# Substitutions in a minibinder against mRNA interferase RelE/StbE

The starting design is an 84-residue helical minibinder that lays its second helix across the mRNA interferase RelE/StbE from the Terrabacteria group. All structures and binding changes here are computed predictions, not experimental observations.

Target: MAKFKLEYIDENARKEFDNLDGSTKAIVRKSYRKLEYRADEIGKQLSGKLHECKEIKLRHIGIRIIFHIVHGLVQIVQIITINKREDKKVFEIAED

Starting design: SYMAKQVRKYKKLKKAVEKRIAKLKKTLEKMKKKYGKDDPRTKKFEKKYSKIKDDLQMAVSDALMALMDLLLDHPEYNPLMDEQ

Computed backbone of the complex, before any changes:
């Protein structure tokens, strides 16, 4: 039984997913299914300005997903950014 | 079975990681009490602790993600979801 609902934090995050090629989208969608079940156990908590966020790395395709868990009546995973890896670029997007 | 064995391996890894992180955290708290939080010895250990914790948490996350690749491809056999 899924524990989390997923949403994009804004339209830019959604567009980042939409702009991925089809094979990359499939891998990212599989990561979304994992987040729906175990987002609290998956990924690494970030530090500094992003300390409320977590990341997962899809190292074989060079993709980093940054997300935030919102706790309430429904547990929500907010997808903040999905990008091909350049660490500096990804963190600049998420700081907003 | 193979799937049950893989779930047990993950649970053992998770428990071992949690235990190790807890032990390192206790050591850090003892150092903060003994030397103070701003002492160079405490700060050096805190940096080491943070790195080890991040590495261990990532290993557990990677193991869970790999396990879920197997389980999501075999929805008829998913003991993790039944344990909820």
């Amino acid at each position: 039984m899924a524990k989390f609902k997923l949403e994009y934090i804004d339209e830019n995050a959604r567009k980042e997913f939409d702009n991925l090629d089809g094979s990359t989208k499939a891998i990212v969608r599989k990561s979304y299914r994992k987040l729906e079940y175990r987002a609290d156990e998956i990924g690494k908590q970030l530090s500094g300005k992003l300390h409320e966020c977590k990341e997962i790395k899809l190292r074989h395709i060079g993709i980093r997903i940054i997300f935030h868990i919102v706790h309430g009546l429904v547990q929500i995973v907010q997808i903040i950014t999905i990008n091909k890896r350049e660490d500096k670029k990804v963190f600049e997007i998420a700081e907003d | 079975s193979y799937m049950a064995k893989q779930v047990r391996k993950y649970k053992k890894l998770k428990k071992a990681v949690e235990k190790r992180i807890a032990k390192l955290k206790k050591t850090l708290e003892k150092m903060k009490k003994k030397y103070g939080k701003d002492d160079p010895r405490t700060k050096k250990f805190e940096k080491k602790y943070s790195k080890i914790k991040d590495d261990l948490q990532m290993a557990v996350s990677d193991a869970l993600m790999a396990l879920m690749d197997l389980l999501l491809d075999h929805p008829e056999y998913n003991p993790l979801m039944d344990e909820q």

On the binder's second helix, Leu64, Met65 and Met68 cover a target patch formed by Lys34, Tyr37, Arg38, Ile42 and Ile56. Around them, binder aspartates pair with target Lys30, Lys34 and Arg59. The first helix reaches target Glu41, and the third touches target Tyr37.

Each trial alters the best binder so far, called the reference, and is compared with it.

## Trial 1

Is binding expected to be better after changing leucine 64 to tyrosine, or not?

Prediction: Not; it is worse. Leu64 rests against target Arg38 and Ile42, and the variant has no reliable placement. The ring may be too large for that space.

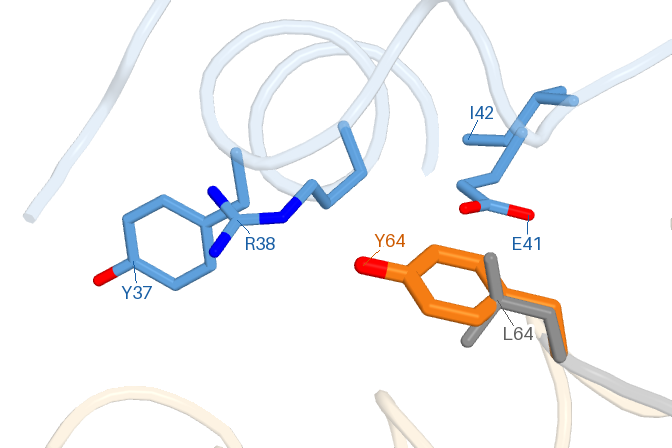
Leucine 64 (gray) to tyrosine (orange), with target Tyr37, Arg38, Glu41 and Ile42 (blue). These views use one predicted model apiece and draw its polar contacts as dashes; only those that persist from model to model count as bonds in the text.

## Trial 2

Do methionine 58 to tyrosine and methionine 81 to leucine leave modelled binding better or worse?

Prediction: Better. Tyr58 keeps methionine's contact with target Lys44, reaches target Lys57 and hydrogen-bonds to target Glu55. A ring can lie along lysine chains while offering a polar tip. On the third helix, Leu81 meets target Arg38 instead of Tyr37.

Binder Asp54 and Gln57 also engage target Lys44, while binder Asp73 loses its salt bridge. Neither substitution can be credited alone, and both enter the reference.

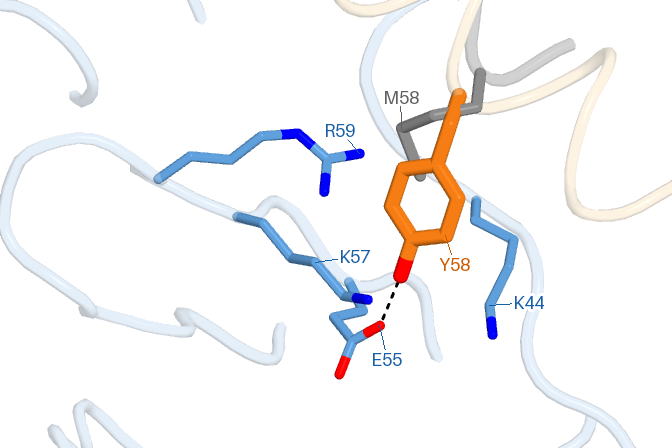
Methionine 58 to tyrosine, with target Lys44, Glu55, Lys57 and Arg59.

## Trial 3

Is the design predicted to bind better with aspartate 54 to tryptophan and tyrosine 58 to glutamine?

Prediction: No, far worse. Both original residues touch target Lys44, Asp54 through a salt bridge. No dependable complex emerges, perhaps because that charge pair and the ring disappear together.

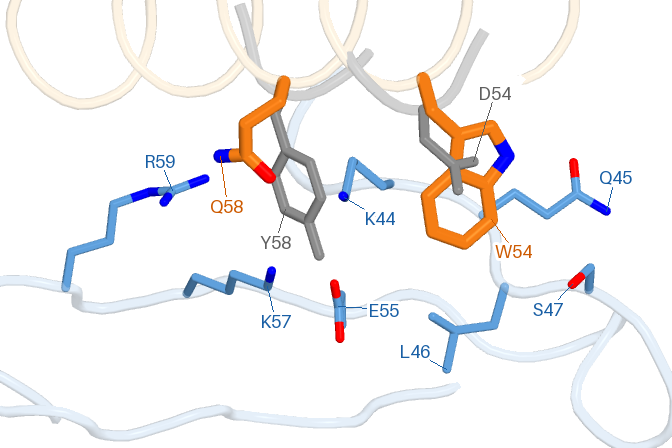
Aspartate 54 to tryptophan and tyrosine 58 to glutamine, near target Lys44, Glu55 and Lys57.

## Trial 4

Do tyrosine 58 to tryptophan and methionine 68 to glutamine weaken computed binding?

Prediction: Yes, greatly. The binder gives up the hydroxyl suited to target Glu55 and a nonpolar chain against target Tyr37. Its placement becomes uncertain, and either loss could be responsible.

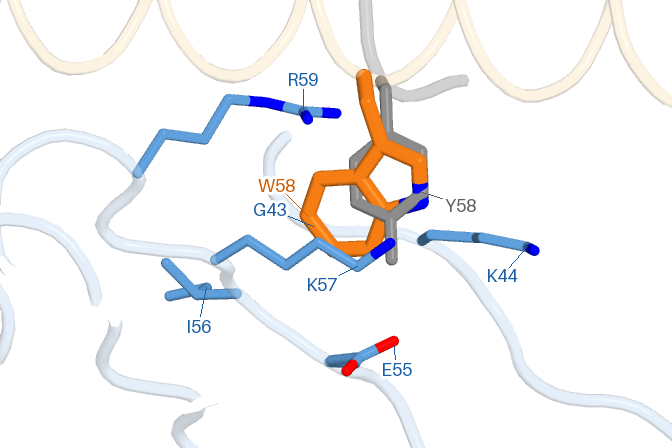
Tyrosine 58 to tryptophan, near target Lys44, Glu55 and Lys57.

## Trial 5

Would predicted binding be better or worse after lysine 53 to isoleucine and aspartate 54 to asparagine?

Prediction: Worse, apparently. Neither residue at binder position 53 steadily touches the target. Neutral Asn54 replaces the salt bridge to target Lys44 with a hydrogen bond, and binder Gln57 leaves that lysine. These losses, with no gain elsewhere, may explain the decline.

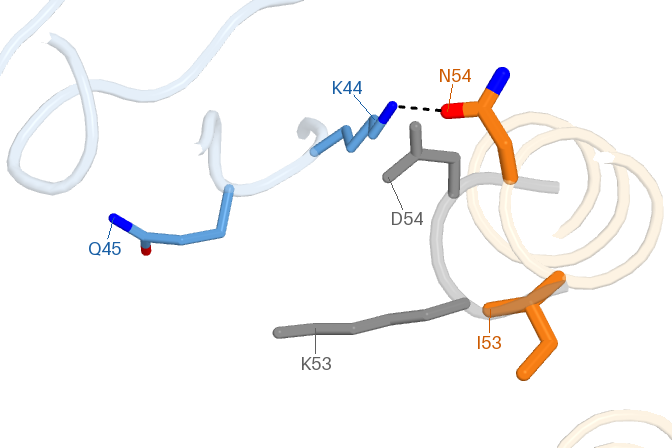
Lysine 53 to isoleucine and aspartate 54 to asparagine, with target Lys44 and Gln45.

## Trial 6

Is modelled binding better after lysine 53 to histidine and aspartate 62 to tryptophan, or not?

Prediction: Not; it is much worse, with no trustworthy docking. Asp62 pairs with target Arg59, whereas Lys53 has no steady partner. Tryptophan's bulk is the likelier cause, though it is not tested alone.

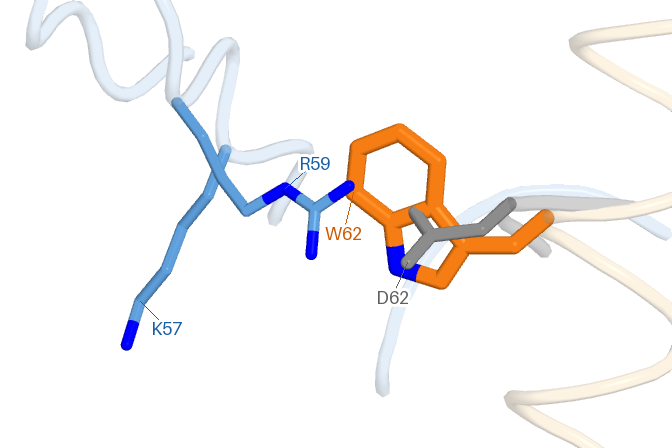
Aspartate 62 to tryptophan, with target Lys57 and Arg59.

## Trial 7

Do methionine 65 to glutamate and leucine 72 to tyrosine leave predicted binding better or worse?

Prediction: Worse. Glu65 gains a salt bridge to target Lys34 but loses target Ile56. Tyr72 hydrogen-bonds to target Arg33 but leaves Lys34. Binder Met68 and Gln57 also lose target Tyr37 and Lys44, respectively. The new polar bonds seem not to repay the lost packing.

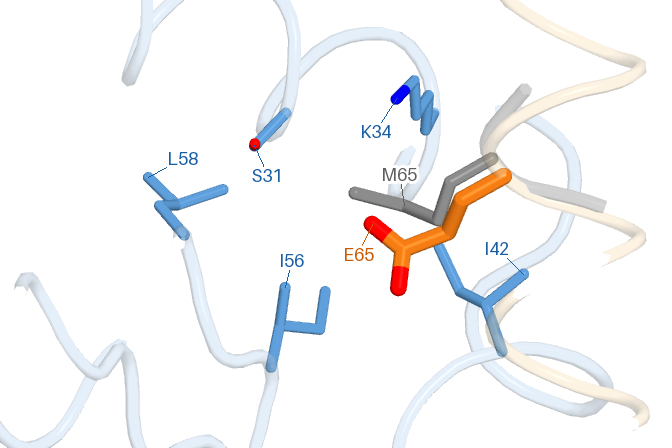
Methionine 65 to glutamate, near target Lys34, Ile42 and Ile56.

## Trial 8

Is the design expected to bind better with methionine 65 to glutamine?

Prediction: No, far worse. Met65 nestles among target Lys34, Ile42 and Ile56, and the variant cannot be placed reliably. Glutamine is similar in size, so its polar amide probably suits those isoleucines poorly.

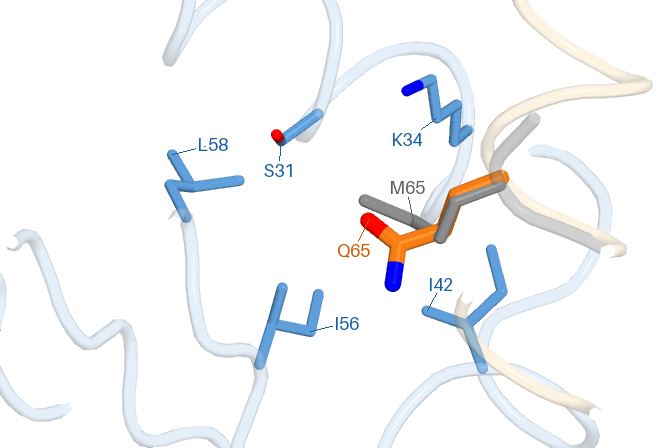
Methionine 65 to glutamine, near target Lys34, Ile42 and Ile56.

## Trial 9

Does methionine 68 to glutamine weaken modelled binding?

Prediction: Yes, severely, leaving no clear bound arrangement. Met68 lies against target Tyr37, Lys34 and Arg38, whose ring and long carbon chains likely prefer a nonpolar neighbor. This substitution alone could account for trial 4.

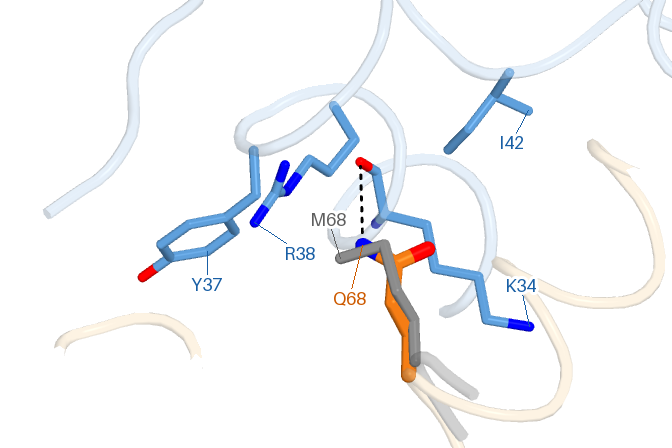
Methionine 68 to glutamine, near target Lys34, Tyr37 and Arg38.

## Trial 10

Would computed binding be better or worse after aspartate 54 to tryptophan and methionine 65 to tryptophan?

Prediction: Much worse, and the complex is uncertain. The binder loses an acid that pairs with target Lys44, and a rigid ring may crowd target Ile42 and Ile56 where flexible methionine fits. The two effects cannot be separated.

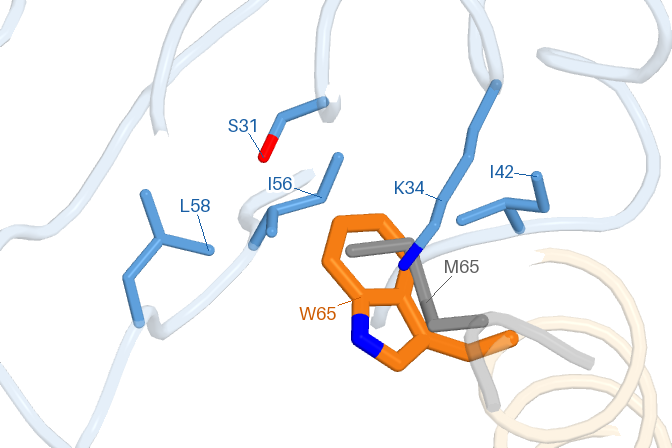
Methionine 65 to tryptophan, near target Lys34, Ile42 and Ile56.

## Trial 11

Is predicted binding better after methionine 68 to histidine, or not?

Prediction: Not; it is far worse, without a convincing fit. Histidine's polar ring presumably cannot reproduce methionine's packing between target Lys34, Tyr37 and Arg38.

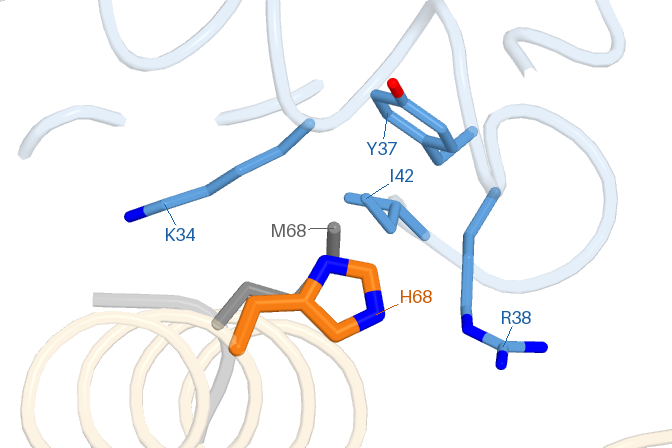
Methionine 68 to histidine, near target Lys34, Tyr37 and Arg38.

## Trial 12

Does aspartate 62 to glutamate leave modelled binding better or worse than the reference?

Prediction: Neither; it looks about equal. The longer acid loses the salt bridge to target Arg59, and binder Asp54 and Gln57 release target Lys44. Binder Asp73 regains target Lys30, which may compensate. The reference keeps Asp62.

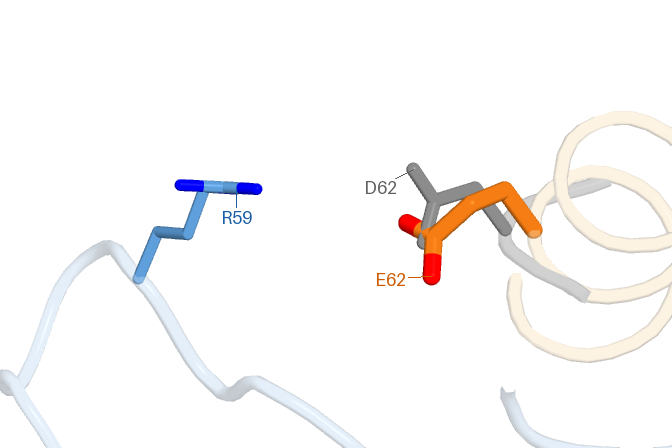
Aspartate 62 to glutamate, with target Arg59.

## Trial 13

Is the design predicted to bind better with methionine 68 to aspartate?

Prediction: No, far worse, with no settled placement. Although target Lys34 and Arg38 are positive, a short acid probably cannot cover the surface that methionine buries.

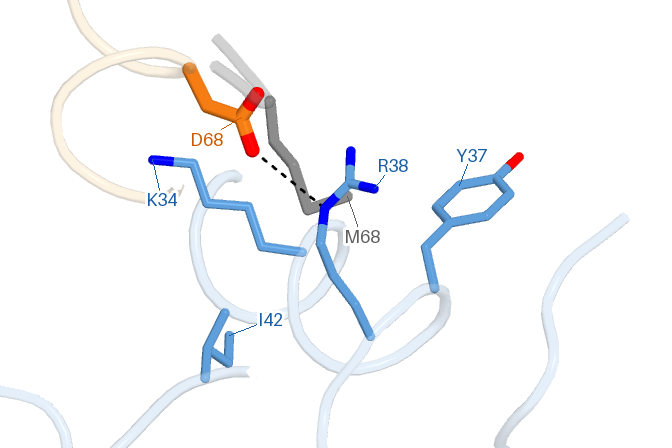
Methionine 68 to aspartate, near target Lys34, Tyr37 and Arg38.

## Trial 14

Does alanine 63 to phenylalanine weaken computed binding?

Prediction: No, it strengthens it. Neither residue at this second-helix position steadily touches the target, and binder Leu64 loses target Ile42, so the contacts do not explain the gain. Phe63 joins the reference.

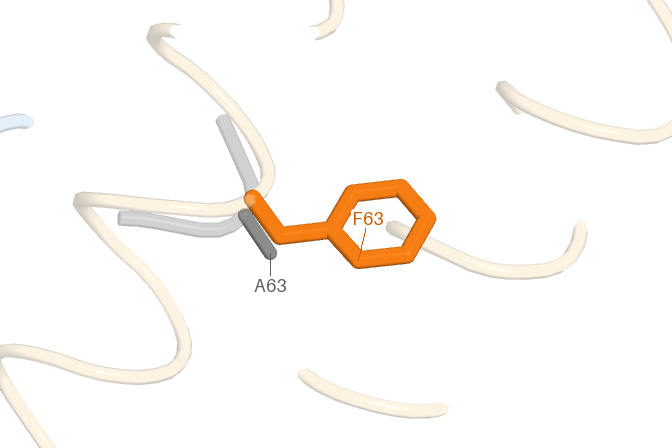
Alanine 63 to phenylalanine, with no target residue close enough to draw.

## Trial 15

With Phe63 in the binder, would predicted binding be better or worse after methionine 68 to aspartate?

Prediction: Far worse again, with no reliable complex. The updated reference seems just as dependent on methionine's fit against target Lys34, Tyr37 and Arg38.

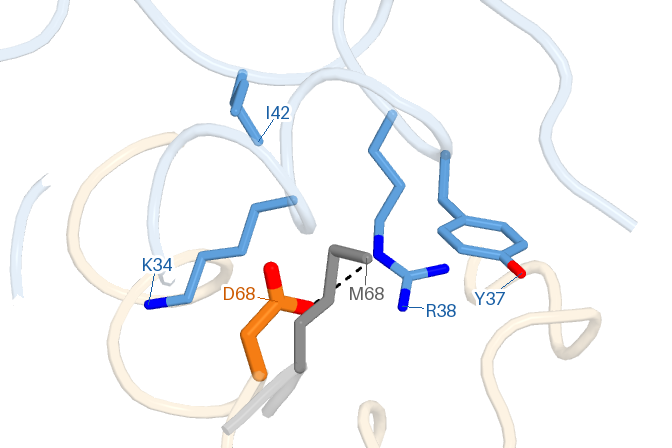
Methionine 68 to aspartate, with target Lys34, Tyr37, Arg38 and Ile42.

## Trial 16

Is modelled binding better after valine 17 to serine and asparagine 78 to methionine, or not?

Prediction: Yes, far better. Position 17, on the binder's first helix, has no steady target contact before or after. On the third helix, Met78 leans against target Tyr37, where asparagine had no lasting partner, plausibly extending the nonpolar interface.

Binder Leu64 regains target Ile42, binder Met65 reaches target Ser31, and binder Asp82 pairs with target Lys3, while binder Leu72 leaves target Lys34. Both substitutions are kept, and their separate shares are unknown.

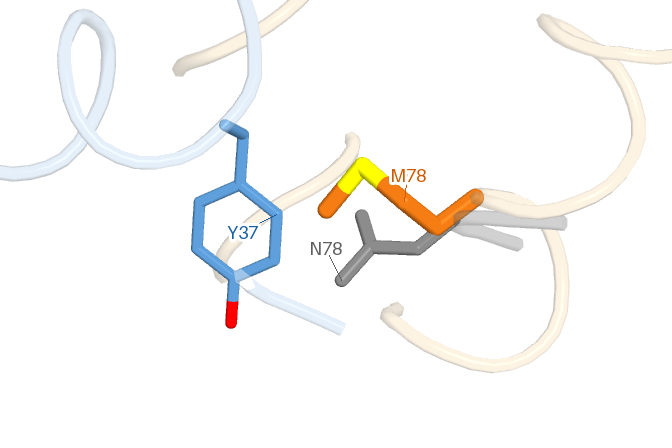
Asparagine 78 to methionine, with target Tyr37.

## The best design

The trial 16 variant ranks highest, with predicted binding far better than the start. It carries Ser17, Tyr58, Phe63, Met78 and Leu81.

Final design: SYMAKQVRKYKKLKKASEKRIAKLKKTLEKMKKKYGKDDPRTKKFEKKYSKIKDDLQYAVSDFLMALMDLLLDHPEYMPLLDEQ

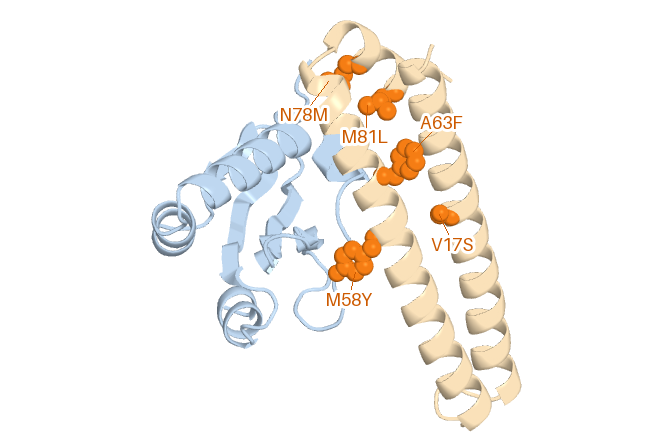
The final complex, with the target pale blue, the binder pale orange and side chains that differ from the start as orange spheres.

## What this target wants

The predictions favor a nonpolar center on the binder's second helix: leucine at 64 and flexible methionines at 65 and 68, facing target Lys34, Tyr37, Arg38 and Ile42. Beside it, the favored combinations put binder Tyr58 between target Lys44 and Lys57, binder Met78 on target Tyr37, and binder Leu81 on target Arg38. Binder Phe63 helps for reasons the contacts do not reveal.

Acids at binder positions 54, 62, 69 and 82 complement the target's positive rim, although some salt bridges appear exchangeable. The predictions argue against polar or charged replacements at 65 and 68, and against tyrosine at 64. Tryptophan at 54, 58, 62 or 65 also deserves caution: it is only tried alongside another substitution, but every such variant is predicted to bind far worse.